User: The target is a bacterial protein annotated as a peptidase, and the binder is a 75-residue minibinder.

Target sequence: MIRNFRSRTLRRLMERGEARRIHPQHRARVRDILVRLNASATPDDMNLPGFRLHPLKGEQAGYWAVTVSANWRVIFRFEEGHAADVDYLDYH

Starting binder sequence: MSKEINEALDEIAEEAVEFIRKHGPNKEAIKAFVGDLLTKKYPKVFEELLAEGYGFEEIFEEIRRRVKEKVKERQ

A model of the two together, with the target as the first chain:
């Protein structure tokens, strides 16, 4: 399950269906990522075709990323079988 | 809630009941299966529910409620 969010945008989508702060072209992809993440217990559960699951390095070590678009990622870590600190970032 | 959305939620619940009958009542597996239905088979229904302001937990709880009712009917 998803335990908590760093992204207020993702939290509002998950808790209230509020998608207006997500670029329209990304909404279905972000929704699908969060649905899968909420059913996941380990990072390997997110290893799906097209997600491009990979670990992050440096200051974000311990996080994993999946791709929304060329620059946009959903990032997360796992803690005791739950997704935590879920965030939505633009990497340009 | 529209007639079309209600019919789709019932269809999803029926498919989840069949999944439970075949694979057992594992909560995580049921959640993953229902999530796949919403995103892959019923993406417009899911989108419409979100646009009406339902969150993920509310949508999954409503499906779970319907599953429980259908399981009771089969006993």
């Amino acid at each position: 399950m998803i335990r908590n969010f760093r992204s207020r945008t993702l939290r509002r989508l998950m808790e209230r269906g509020e998608a207006r702060r997500i670029h329209p072209q990304h909404r279905a992809r972000v929704r699908d990522i969060l649905v899968r993440l909420n059913a996941s217990a380990t990072p390997d559960d997110m290893n799906l075709p097209g997600f491009r699951l990979h670990p992050l390095k440096g200051e974000q070590a311990g996080y994993w990323a999946v791709t929304v678009s060329a620059n946009w990622r959903v990032i997360f870590r796992f803690e005791e079988g739950h997704a935590a600190d879920v965030d939505y970032l633009d990497y340009h | 809630m529209s007639k079309e959305i209600n019919e789709a939620l019932d269809e999803i619940a029926e498919e989840a009941v069949e999944f439970i009958r075949k694979h057992g009542p594992n909560k995580e597996a049921i959640k993953a299966f229902v999530g796949d239905l919403l995103t892959k088979k019923y993406p417009k229904v899911f989108e419409e529910l979100l646009a009406e302001g339902y969150g993920f937990e509310e949508i999954f709880e409503e499906i779970r409620r319907r599953v429980k009712e259908k399981v009771k009917e089969r006993q």

Where do they meet?

Reply: The site is a mostly helical surface where the target's hydrophobic M14, L34, V35 and A39 lie among charged residues such as R31 and D32. The binder covers it with K31 and T39 from helix 2, F46 and L50 from helix 3, and F56 from helix 4. Every structure and every shift in binding described here is predicted, not measured.

User: What does T to R at binder position 39 do?

Reply: It ranks far worse than the start. T39, in helix 2, rests against the target's D32 and V35. Arginine may be too long for that space, but the variant has no reliable placement on the target to confirm this. T39 stays.

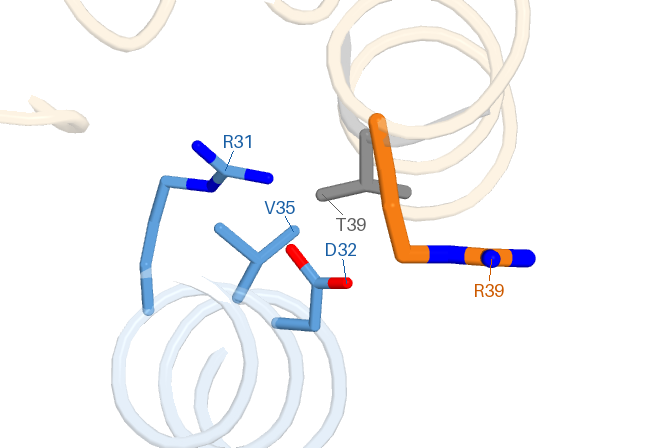
T to R at position 39, laid onto the earlier pose, with the old side chain gray, the new one orange and target R31, D32 and V35 blue. Only one of the repeated predictions is pictured each time, with dashes for its possible hydrogen bonds; only those that persist from model to model count as bonds in the text.

User: And F to Q at position 60?

Reply: This is predicted to be severely damaging, so F60 stays. The helix 4 phenylalanine only grazes target V35, yet with glutamine the binding arrangement becomes uncertain. So light a contact hardly explains the loss; the ring may also support the binder's own fold.

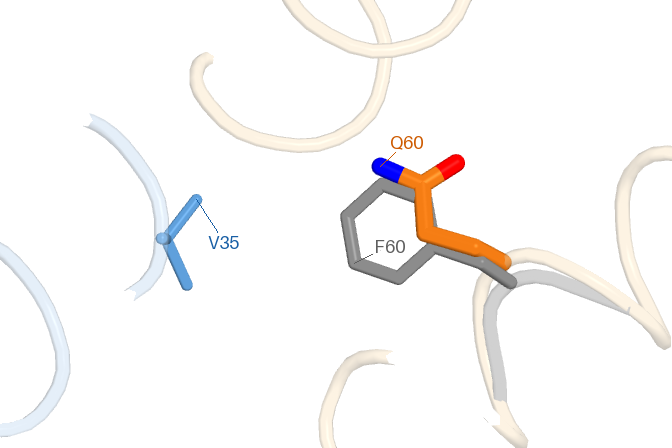
F to Q at position 60, laid onto the earlier pose beside target V35.

User: What about E to N at position 57?

Reply: The variant ranks better and becomes the best design so far. E57, in helix 4, has no consistent target partner, whereas asparagine lightly touches target M14 and N38. Next door, binder F56 gains contact with target L13. A shorter, neutral side chain may let this helix settle more closely.

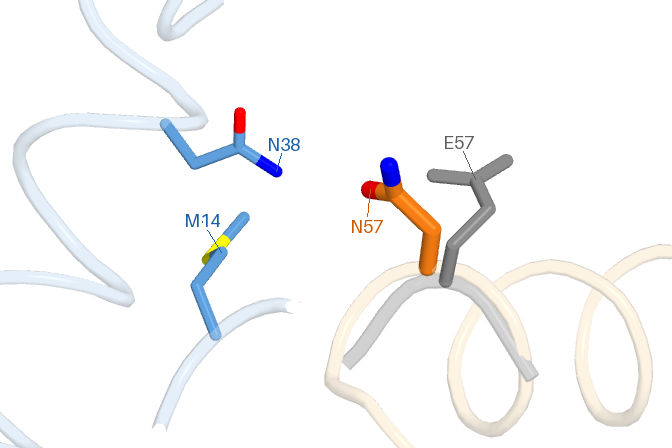
E to N at position 57, with target M14 and N38.

User: With N57 in place, what about E to W at position 28, G to V at 35 and F to I at 56?

Reply: Together they rank far lower and are dropped. In helix 2, light contacts grow: W28 lies against target A39, S40 and A41, and the new valine against target V35 and R36. In helix 4, I56 keeps F56's contacts with target M14, L34 and V35, including the backbone hydrogen bond to M14, but loses L13. Binder N57 gains a backbone hydrogen bond to M14, while target V35 gains binder F60 and loses binder T39. Removing the aromatic ring may be costly, though no change is isolated.

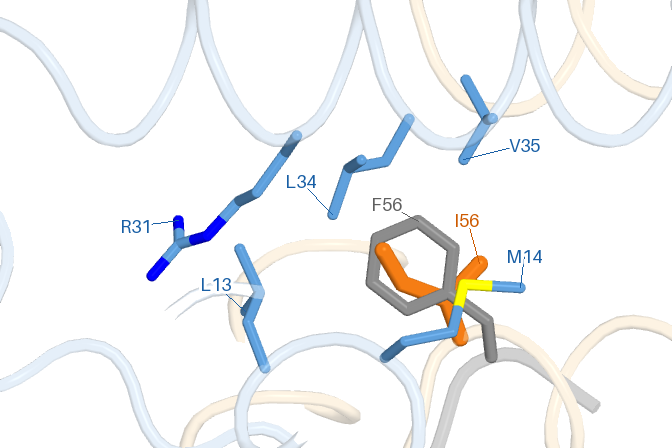
F to I at position 56, with target L13, M14, R31, L34 and V35.

User: How about A to S at position 32, G to W at 53 and G to K at 55?

Reply: The set is computed to be highly unfavorable and is not kept. Beforehand, A32 in helix 2 brushes target R36 and A39, while the loop glycines skim the target, G53 at R16 and G55 from M14 to G17. The variant cannot be placed dependably. Large side chains might crowd that loop or distort its turn.

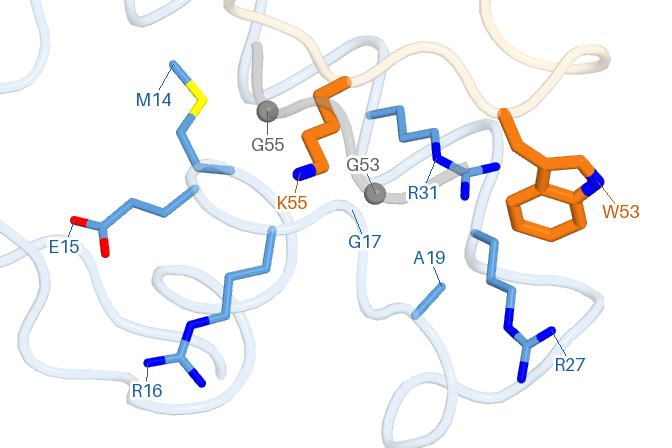
G to K at position 55 and G to W at 53, with target M14 through G17 and R31.

User: And G to E at position 55 alone?

Reply: It ranks far worse, so G55 stays. The loop's approach to target M14 through G17 gives way to an uncertain complex. Since variants carrying either charge here fare badly, glycine's small size or backbone freedom probably matters.

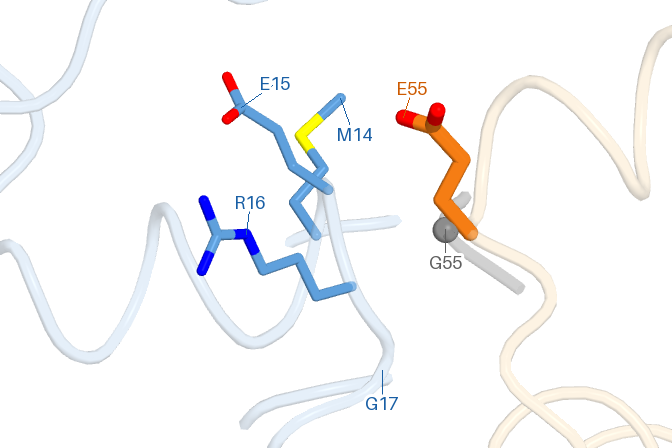
G to E at position 55, with target M14, E15, R16 and G17.

User: What comes of N to E at position 6, T to D at 39 and F to Y at 46?

Reply: This variant is far inferior by the score and is set aside. N6, in helix 1, makes no lasting target contact, but T39 meets target D32 and V35, and F46 in helix 3 meets target R31 and V35. No trustworthy complex emerges afterward. Aspartate could repel D32, although its share cannot be separated out.

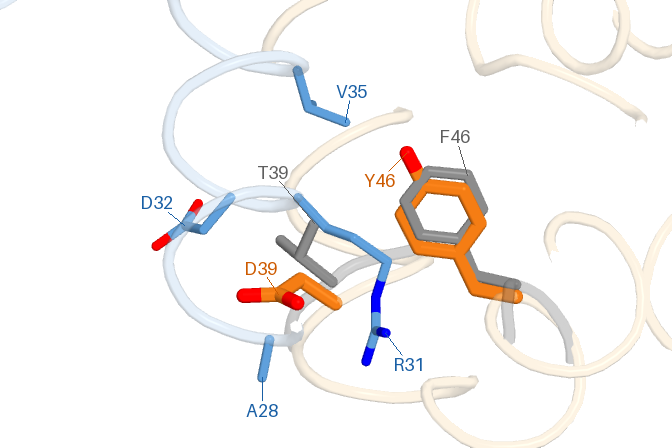
T to D at position 39 and F to Y at 46, laid onto the earlier pose with target A28, R31, D32 and V35.

User: What does F to Y at position 46 do by itself?

Reply: It is predicted to be very damaging, and F46 remains. One added hydroxyl is enough to leave the binding mode unresolved. Phenylalanine's place against target R31 and V35 may offer that group neither room nor a hydrogen-bond partner.

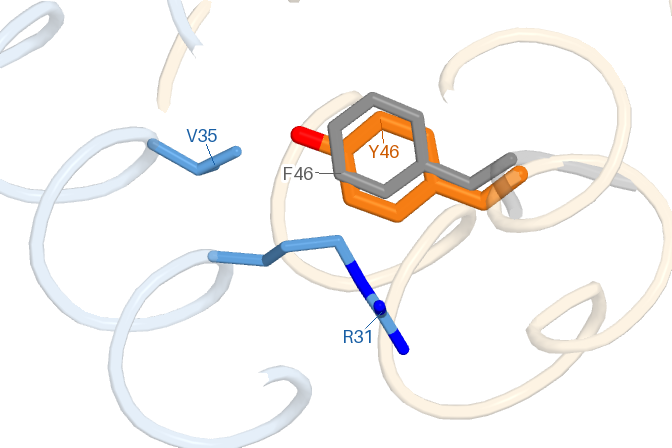
F to Y at position 46, laid onto the earlier pose with target R31 and V35.

User: And L to K at position 50?

Reply: Lysine ranks far lower, so leucine stays. L50, in helix 3, nestles against target G17 and R31. The variant's contacts are uncertain, but a positive charge beside that arginine plausibly suits the spot less than a hydrocarbon does.

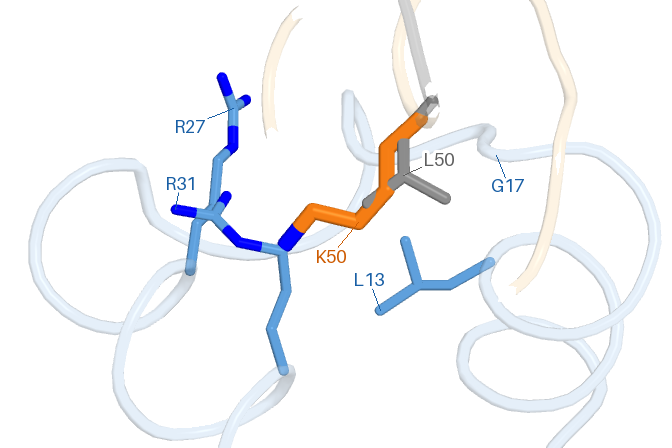
L to K at position 50, laid onto the earlier pose with target L13, G17, R27 and R31.

User: What about E to D at position 58?

Reply: It is predicted to be tolerated, ranking about the same, and the best design so far keeps E58. Either acid at this helix 4 position only brushes target E15, which suggests that its length matters little.

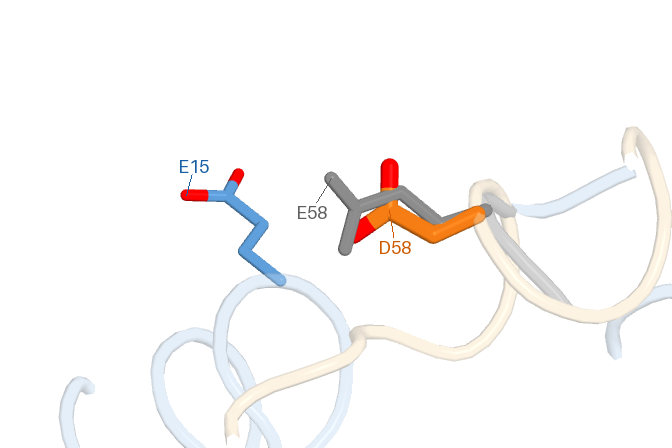
E to D at position 58, with target E15.

User: And N to D at position 57?

Reply: That ranks far worse, so N57 stays. Both residues lightly touch target M14 and N38, so the contacts do not explain the gap. With glutamate and aspartate both below asparagine, negative charge seems a likelier problem than length.

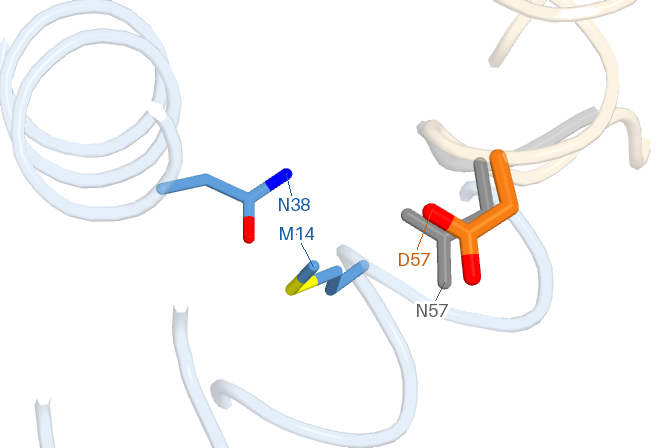
N to D at position 57, with target M14 and N38.

User: How does E to K at position 28 fare?

Reply: It is computed to be favorable and joins N57 in the best design so far. Glutamate in helix 2 just reaches target A39, whereas lysine lies against target A41 and forms a salt bridge with D45. Reversing the charge probably turns a nearby acid into a partner.

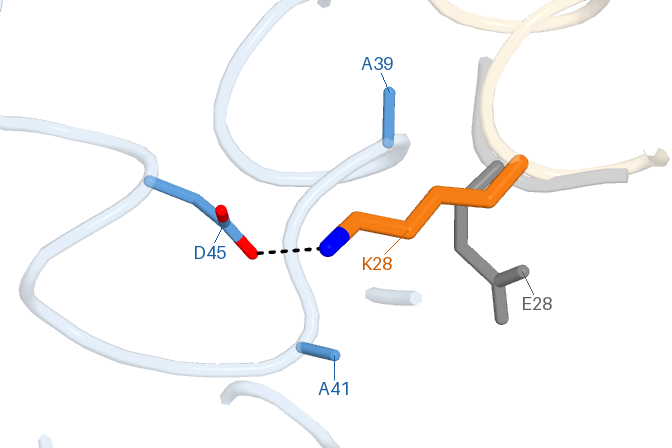
E to K at position 28, with target A39, A41 and D45.

User: What about A to F at position 32, E to D at 47 and E to K at 48?

Reply: The combination is predicted to be advantageous, and all three are carried forward. Where alanine only grazes target R36 and A39, F32 spreads across both, plus S40 and D45. In helix 3, D47 turns a faint contact with target R31 into a salt bridge, while position 48 has no steady target partner either way. Binder D36 loses its salt bridge to target R36. The gains seem to outweigh that loss, but no single change can take the credit.

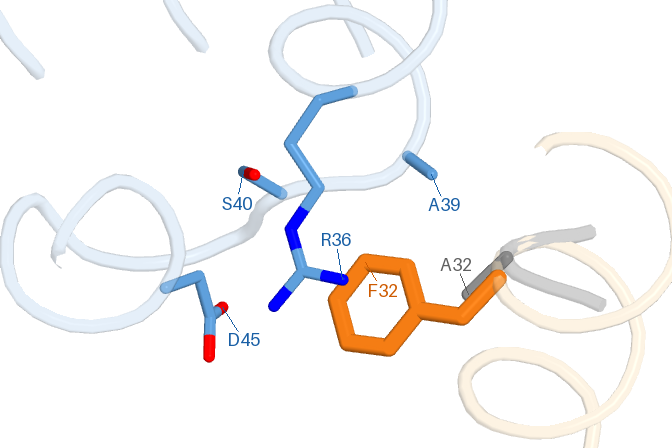
A to F at position 32, with target R36, A39, S40 and D45.

User: From there, what about F to L at position 46, L to F at 50 and Y to H at 54?

Reply: These rank far lower and are discarded. L46 keeps target R31 but loses V35. F50 adds target L13 to G17 and R31, while binder F56 loses L13. In the loop, histidine skims target R16 and G17 as tyrosine does. Poorer coverage of V35 and crowding near L13 are both possible causes.

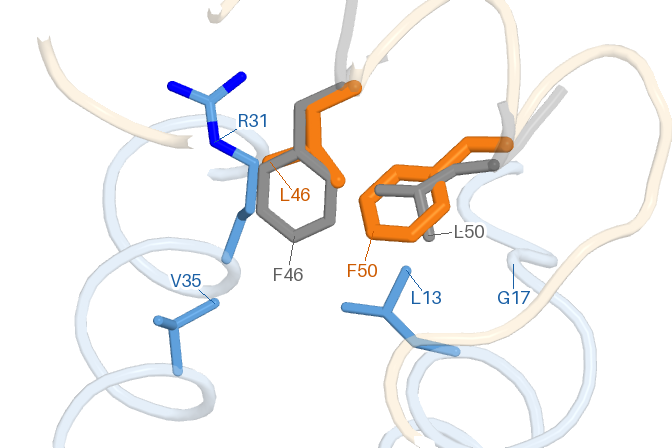
L to F at position 50 and F to L at 46, with target L13, G17, R31 and V35.

User: And L to Y at position 50 alone?

Reply: By the score it is far inferior, so L50 stays. Tyrosine retains target G17 and R31 and adds L13, so the contacts do not account for the drop. A rigid, bulky ring may fit less comfortably even while touching more of the target.

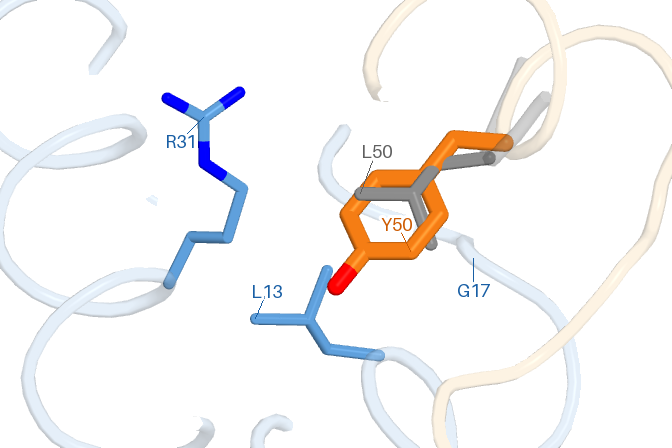
L to Y at position 50, with target L13, G17 and R31.

User: What does F to Y at position 46 do in the present design?

Reply: It again ranks far worse and is not kept. F46 sits against target R31 and V35, while the tyrosine variant has no dependable bound arrangement. The changes adopted elsewhere apparently do not compensate for the hydroxyl.

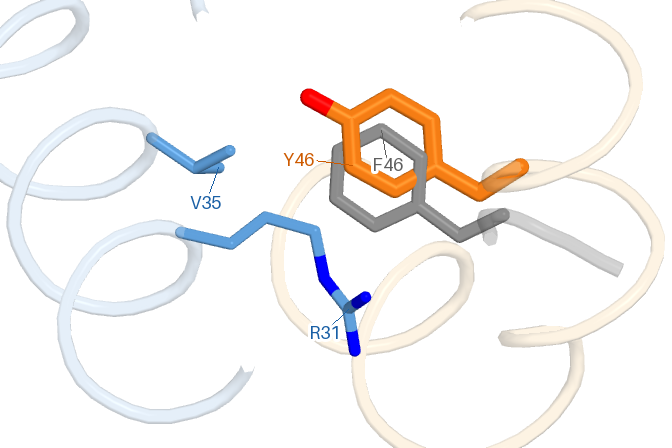
F to Y at position 46, with target R31 and V35.

User: And F to Y at position 32, T to Y at 39 and L to H at 50?

Reply: This set is computed to be strongly unfavorable and is dropped. It alters three patches at once: F32 against target R36, A39, S40 and D45, T39 against D32 and V35, and L50 against G17 and R31. The new complex is too uncertain to read, so added bulk or polarity at any of them could be responsible.

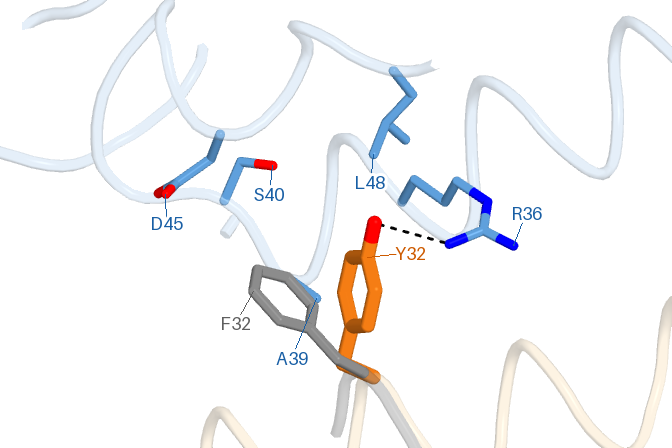
F to Y at position 32, with target R36, A39, S40, D45 and L48.

User: Which design ranks highest overall?

Reply: The one combining E to K at position 28, A to F at 32, E to D at 47, E to K at 48 and E to N at 57. It ranks far better than the start, and its interface is predicted with confidence.

Final binder sequence: MSKEINEALDEIAEEAVEFIRKHGPNKKAIKFFVGDLLTKKYPKVFDKLLAEGYGFNEIFEEIRRRVKEKVKERQ

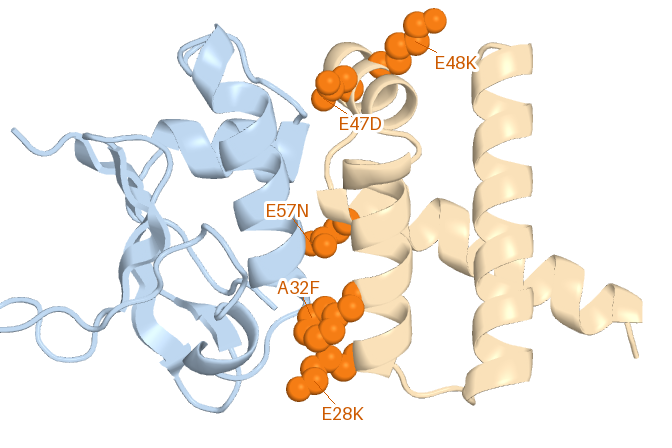
The whole final complex, with the target pale blue, the binder pale orange and side chains that differ from the start as orange spheres.

User: So what does this target want from a binder?

Reply: The predictions favor a closely fitted hydrophobic center. Binder F56 covers target L13, M14, R31, L34 and V35 and makes a backbone hydrogen bond to M14. F46 and F60 flank target V35, with compact T39 beside them and aliphatic L50 against target G17 and R31.

Around that center, they favor lysine at 28 facing target D45 and neutral asparagine at 57, which hydrogen-bonds to target N38 in the final model. Phenylalanine at 32 over target R36 and A39, and aspartate at 47 paired with target R31, are supported only as part of a combination.

They argue against an acid at 57, tyrosine at 46, glutamine at 60, arginine at 39, lysine or tyrosine at 50, and a charged side chain in place of the loop glycine at 55. Matching shape and charge appears to count for more than simply adding contacts.